# Designing a minibinder against human retinol-binding protein 1

The target is human retinol-binding protein 1: MPVDFTGYWKMLVNENFEEYLRALDVNVALRKIANLLKPDKEIVQDGDHMIIRTLSTFRNYIMDFQVGKEFEEDLTGIDDRKCMTTVSWDGDKLQCVQKGEKEGRGWTQWIEGDELHLEMRVEGVVCKQVFKKVQ

The starting minibinder: EDLLELLVKILKGVLKLAKPENLKKAKEYFKKNADKFKKAIKEAAEEVKKRYKNPEDIDKALDLIIDVLKKYGFTNEEAAIGFEGFAEYLAELQ

Backbone model:
């Protein structure tokens, strides 16, 4: 059984998020608002079916996908793009490729103890987030 | 356009994109702390006007607004609401 991401997770670390958003052409006011917020993650994993909810007082972002199956991701509310997105297992980590206008867009997610680690990437810019499991 | 006009336009534009349910939650935070919030917004506006004139300073101006709101004890979520209050206060001063 690979790692189980199921749980409710509260943000501890959000490094370089404004520069990540700048690389996505997000305007300065929205970058400041987004960087102030500490969204929670709620993840439900059922075999290869995964729902990842990013929850904040400003906006929610929901991913609902099958691991290994490409889907069209609607990034309205983030940078307002659409990507052809595939999430795959790489050992104990989830690897995400978001194919579209921006080069090198994707993320990697894994668990270390009771911490959820997320590395988001776009055009050479890296944002690192860490969440703590709370239930 | 000067820095203050740019701030109002950008902040109002961003807040119009928020979902109605999230705006309700934001406004509930504002109502709970209305007097303190108004004082913080007034101070933030005065400090921005003193320190920054040019549109290129918008990043610094937004940081200053955040710093003033946090000085008054607002959480990050309450500071995000503060941008709406800041934009409305400046628009009324026209």
């Amino acid at each position: 059984m690979p790692v189980d991401f199921t749980g409710y997770w509260k943000m501890l670390v959000n490094e370089n998020f404004e520069e990540y958003l700048r690389a996505l052409d997000v305007n300065v006011a929205l970058r400041k608002i987004a960087n102030l917020l500490k969204p929670d993650k709620e993840i439900v994993q059922d075999g290869d079916h995964m729902i990842i909810r990013t929850l904040s007082t400003f906006r929610n972002y929901i991913m609902d996908f099958q691991v290994g199956k490409e889907f069209e991701e609607d990034l309205t509310g983030i940078d307002d793009r659409k990507c052809m997105t595939t999430v795959s297992w790489d050992g104990d980590k989830l690897q995400c490729v978001q194919k579209g206008e921006k080069e090198g867009r994707g993320w990697t997610q894994w668990i270390e103890g009771d911490e959820l680690h997320l590395e988001m990437r776009v055009e050479g810019v890296v944002c690192k987030q860490v969440f703590k499991k709370v239930q | 356009e000067d820095l203050l006009e740019l701030l109002v336009k950008i902040l109002k534009g961003v807040l119009k994109l928020a979902k109605p349910e999230n705006l309700k939650k934001a406004k509930e935070y504002f109502k709970k702390n209305a007097d303190k919030f108004k004082k913080a917004i007034k101070e933030a506006a005065e400090e921005v006007k003193k320190r920054y004139k040019n549109p290129e300073d918008i990043d610094k101006a937004l940081d200053l607004i955040i710093d003033v709101l946090k000085k008054y004890g607002f959480t990050n979520e309450e500071a995000a609401i503060g941008f709406e209050g800041f934009a409305e206060y400046l628009a009324e001063l026209q």

All structures and changes in binding described here are computed predictions, not laboratory measurements.

Trial 1. With p.Ile10Leu + p.Asp59Glu, the binder is predicted to bind more tightly and becomes the parent for further mutation. In binder helix 4, Asp59 forms a salt bridge with target Lys32; Glu59, one methylene longer, also reaches target Arg22 and Arg31, although target Glu18 remains close. Binder residue 10 goes from resting on target Ala29 to grazing it, so the added charge pairing is the likelier source of the gain.

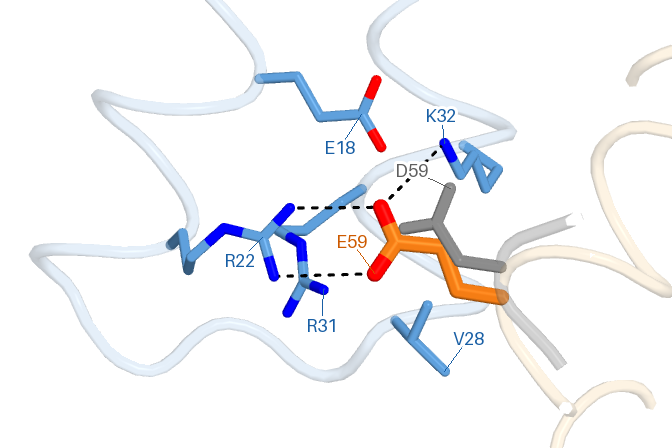
Binder p.Asp59Glu, old side chain gray and new orange, with target Glu18, Arg22, Val28, Arg31 and Lys32 in blue. These views use one predicted model apiece and draw its polar contacts as dashes; the text counts only contacts that most of the models share.

Trial 2. The p.Leu11Met + p.Phe83Tyr variant is predicted to bind more weakly, so the parent stays. Binder Tyr83 keeps the phenylalanine's contact with target Ile33 and adds Lys32, while binder residue 11 remains peripheral. However, binder Val14 loses target Leu30, and binder Glu59 loses its bridge to target Arg31, which may outweigh the new packing.

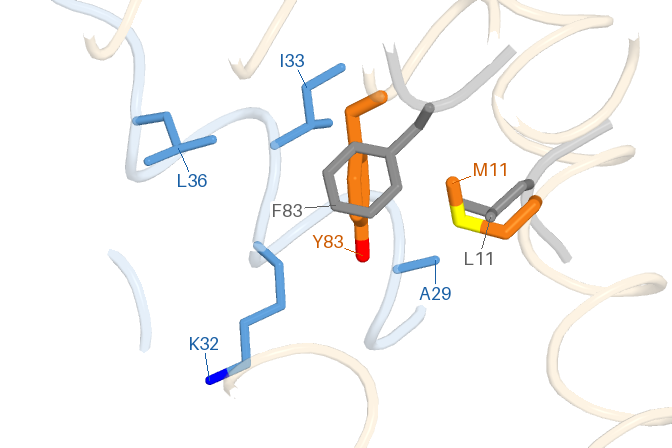
Binder p.Leu11Met + p.Phe83Tyr with target Ala29, Lys32, Ile33 and Leu36.

Trial 3. Weaker binding is predicted for p.Val14Leu + p.Phe30Leu, and the pair is dropped. In binder helix 1, Val14 sits against target Ala29, Leu30 and Ile33. Leucine loses Ile33, and the backbone hydrogen bond between binder Lys19 and target Phe58 disappears. Binder residue 30 has no stable target contact in either form, so a poorer fit at position 14 is a plausible cause.

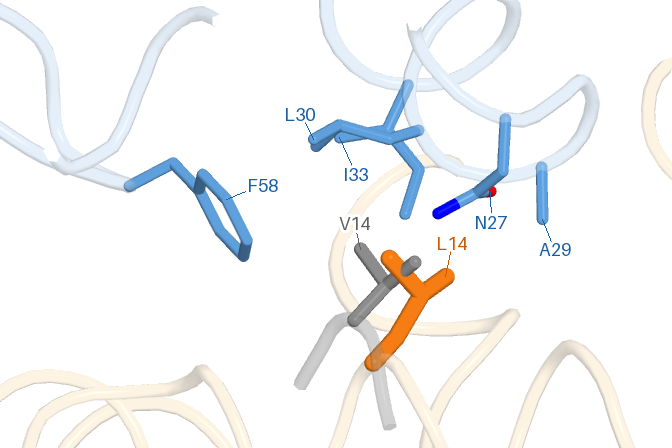
Binder p.Val14Leu with target Ala29, Leu30, Ile33 and Phe58.

Trial 4. For p.Ala45Ile + p.Ala79Val, the prediction is that binding is probably weaker, and the parent stands. In binder helix 5, Val79 rests on target Leu36, which alanine only brushes; binder residue 45 stays off the interface. The backbone bond to target Phe58 is again lost, perhaps offsetting the extra hydrophobic contact.

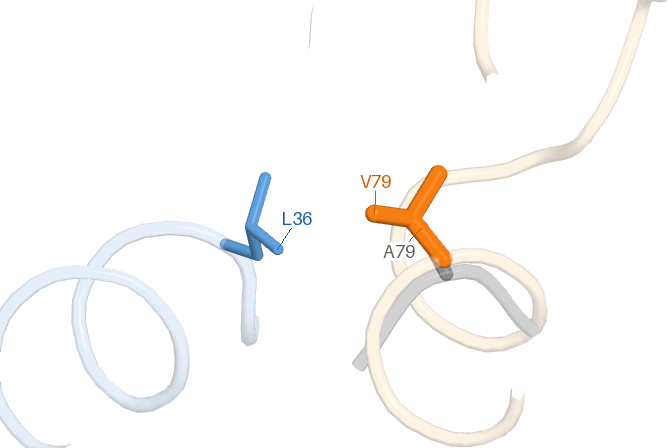
Binder p.Ala79Val with target Leu36.

Trial 5. Carrying p.Leu11Ala + p.Ala80Glu, the binder is predicted to bind far more weakly and is discarded. In the parent, binder Leu11 skims target Ala29 and Ile33, and binder Ala80 lies against target Leu36. A carboxylate beside that leucine could be costly, but the variant cannot be placed reliably, so its contacts offer no explanation.

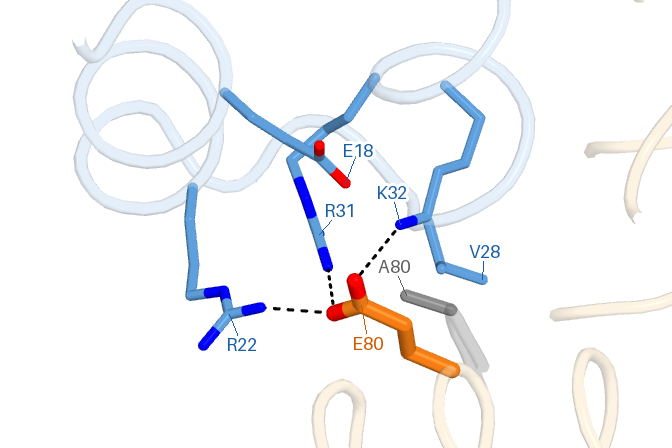
Binder p.Ala80Glu, with the parent overlaid on the new pose and target Glu18, Arg22, Val28, Arg31 and Lys32 drawn.

Trial 6. The pair p.Asn22Asp + p.Asp63Glu weakens predicted binding and is not kept. In binder helix 2, Asn22 hydrogen-bonds to the backbone of target Thr57. Aspartate, which lacks the amide donor, only grazes that loop, and the backbone bond to target Phe58 goes too. Binder Glu63 preserves the salt bridge to target Lys32, so suspicion falls on position 22.

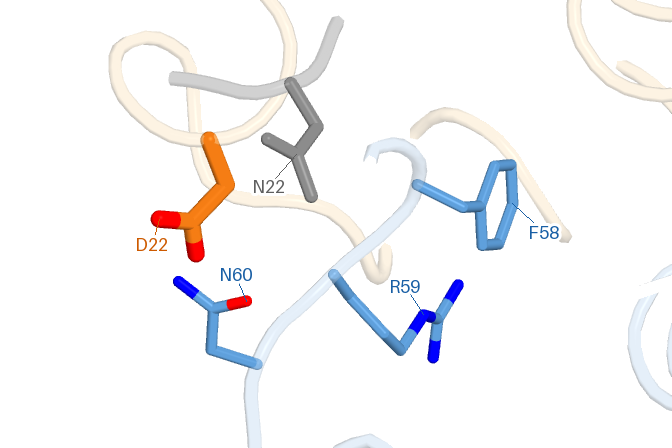
Binder p.Asn22Asp, with the parent overlaid on the new pose and target Phe58, Arg59 and Asn60 drawn.

Trial 7. With p.Val14Ile + p.Ala80Lys, the design is predicted to bind more weakly, leaving the parent in place. Binder Ile14 retains valine's partners. Binder Lys80 trades target Leu36 for Ile33, Leu37 and a hydrogen bond to Thr57. These gains may not repay the loss of the backbone bond to target Phe58 and of packing by binder Asn22 and Ile58.

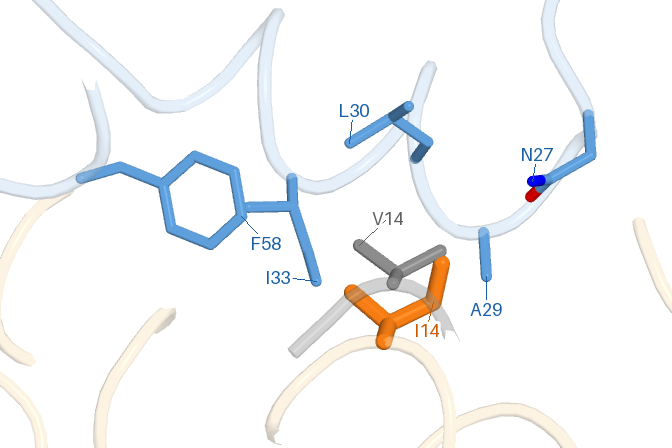
Binder p.Val14Ile with target Ala29, Leu30, Ile33 and Phe58.

Trial 8. Far weaker binding is predicted for p.Asp63Tyr + p.Ala79Ile + p.Ala80Lys, which is set aside. Tyrosine cannot replace the salt bridge from binder Asp63 to target Lys32, and binder Lys80 brings charge to a position facing target Leu36. Either could hurt, but the modelled complex is too uncertain to show the cause.

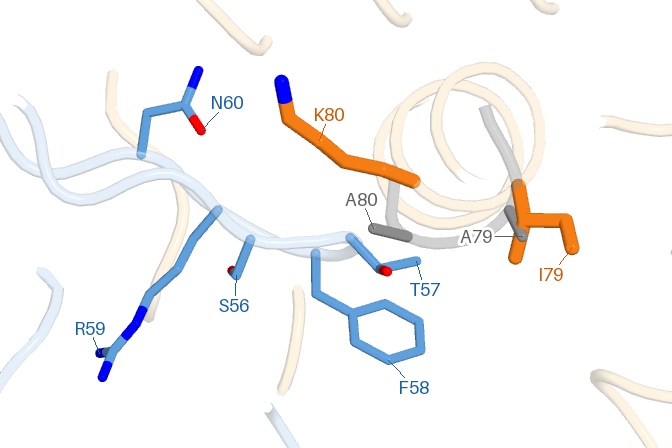
Binder p.Ala79Ile + p.Ala80Lys, with the parent overlaid on the new pose and target Ser56 through Asn60 drawn.

Trial 9. The p.Gly13Glu + p.Ala80Met + p.Glu84Ile variant is predicted to bind more tightly and becomes the parent. Where binder Ala80 meets target Leu36, the long, nonpolar methionine reaches target Phe58. Binder residues 13 and 84 have no stable target contact before or after. Met80 is thus the most visible explanation, though it is not tested alone.

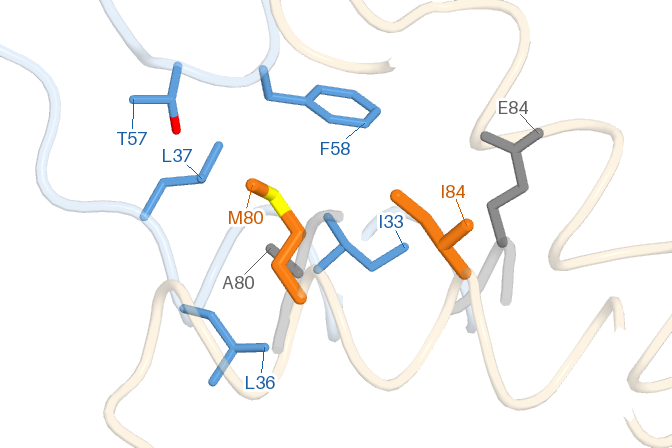
Binder p.Ala80Met + p.Glu84Ile with target Ile33, Leu36, Leu37, Thr57 and Phe58.

Trial 10. Introducing p.Leu15Lys + p.Lys49Ser weakens predicted binding, so the parent is retained. In binder helix 1, Lys15 gives up leucine's faint contact with target Phe58, while residue 49 in binder helix 3 stays off the interface. Binder Phe83 loses target Leu36, but other packing appears, and the contacts do not clearly explain the result.

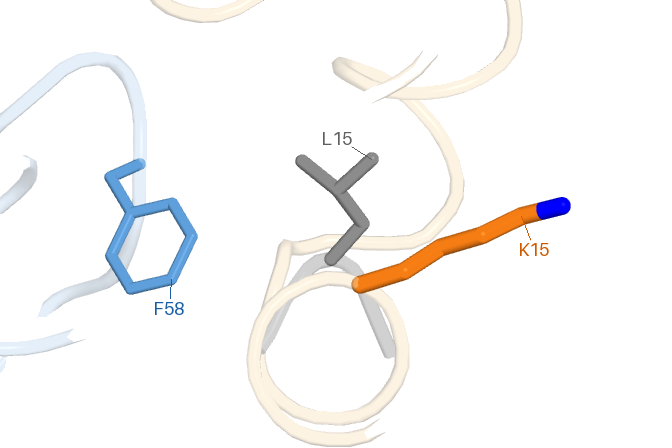
Binder p.Leu15Lys with target Phe58.

Trial 11. Together, p.Asn22Leu + p.Ala34Pro + p.Lys49Ser + p.Ala79Ile give a binder predicted to bind slightly more tightly, and all four are carried forward. Binder Leu22 exchanges the hydrogen bond to target Thr57 for hydrophobic contact with Phe58, and binder Leu17 gains packing and a backbone hydrogen bond with target Arg59. Binder residue 79 still meets target Leu36, while binder residues 34 and 49 remain off the interface. The exchange along the target loop may account for the small gain.

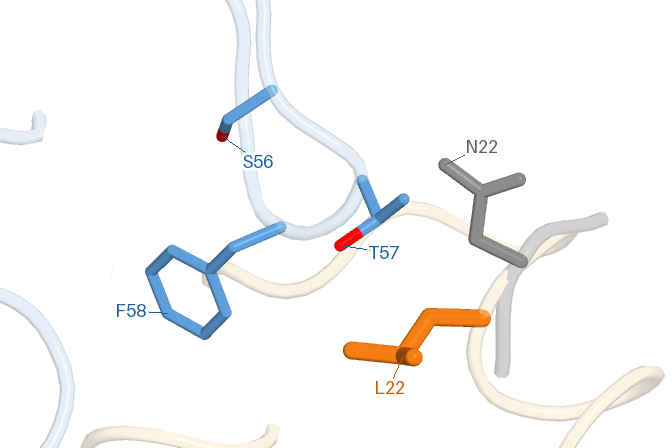
Binder p.Asn22Leu with target Ser56, Thr57 and Phe58.

Trial 12. Predicted binding is essentially unchanged by p.Lys19Ser + p.Leu62Met, and the parent stays. In a binder loop, Ser19 loses lysine's hydrogen bonds to target Ser56 and Asn60, but keeps the backbone bond to Phe58 and adds another hydrogen bond there. Binder Met62 keeps target Ala29 and Lys32 while releasing Val28. The backbone at binder position 19 may matter more than the lysine side chain.

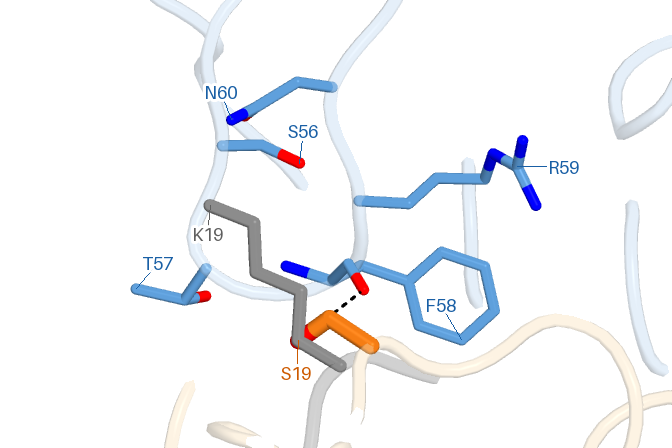
Binder p.Lys19Ser with target Ser56 through Asn60.

Trial 13. With p.Leu15Lys + p.Phe30Ala, the binder is predicted to bind more tightly, and both mutations are kept. Neither position has a stable target contact before or after, so contacts do not explain the gain. Binder Lys15 also appears in trial 10, which suggests that its partner mutation or the changed parent makes the difference.

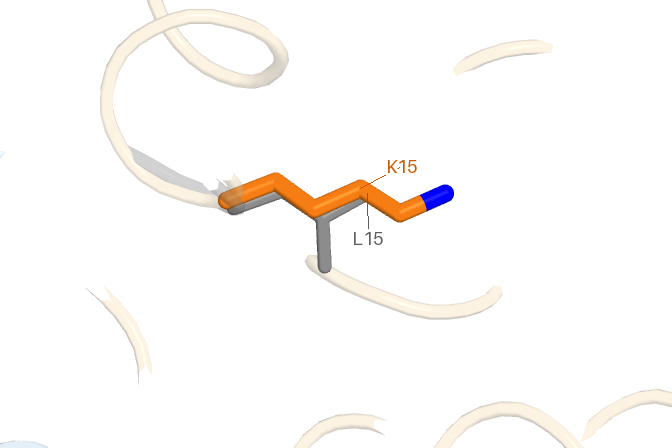
Binder p.Leu15Lys, with no target residue near enough to draw.

Trial 14. The p.Leu17Gln + p.Lys19His variant is predicted to bind more weakly and is not adopted. Binder Leu17 lies against target Leu30, Phe58, Arg59 and Gly77; the polar glutamine packs against only the first two, though it hydrogen-bonds to Arg59. Binder His19 keeps the backbone bond to target Phe58 but loses the bonds to Ser56 and Asn60. Serine loses those too without apparent cost, making binder position 17 the likelier cause.

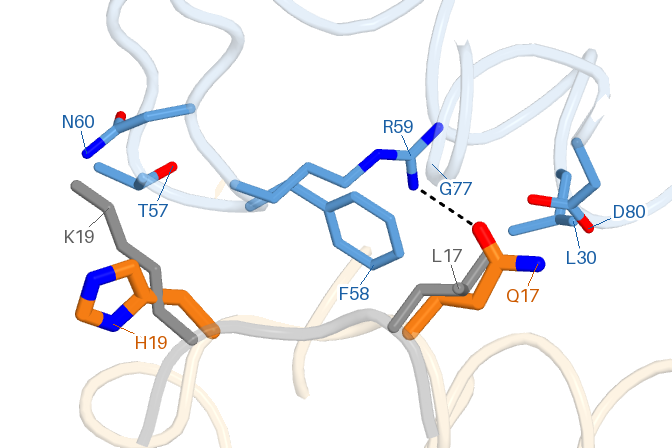
Binder p.Leu17Gln + p.Lys19His with target Leu30, Phe58, Arg59, Asn60 and Gly77.

The best design comes from trial 13 and is predicted to bind far more tightly than the start, with a confidently modelled interface: EDLLELLVKLLKEVKKLAKPELLKKAKEYAKKNPDKFKKAIKEAAEEVSKRYKNPEDIEKALDLIIDVLKKYGFTNEEIMIGFIGFAEYLAELQ

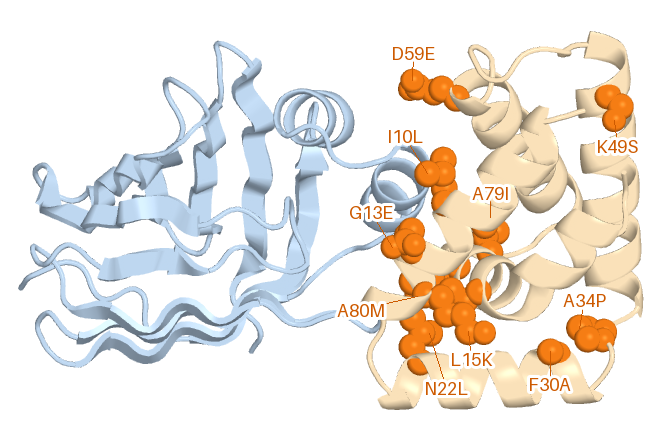
The final complex, with the target pale blue, the binder pale orange and side chains that differ from the start as orange spheres.

The predictions favor a binder that grips both the target helix spanning Val28 to Leu36 and the target loop around Phe58. Nonpolar binder residues cover the helix: Val14, Ile58, Leu62, Ile79, Met80 and Phe83. Beside them, acidic side chains are favored, with binder Glu59 reaching target Arg22, Arg31 and Lys32, and binder Asp63 also pairing with Lys32. The loop calls for hydrophobic contact from binder Leu17, Ala18, Leu22 and Met80, plus a backbone hydrogen bond from binder position 19.

The predictions disfavor charge at binder positions 22 and 80, a polar residue at 17, side chains larger than valine at 14, tyrosine at 63 or 83, and changes that break the backbone bond to target Phe58. Each of these preferences is an inference, because every mutation is tested alongside others.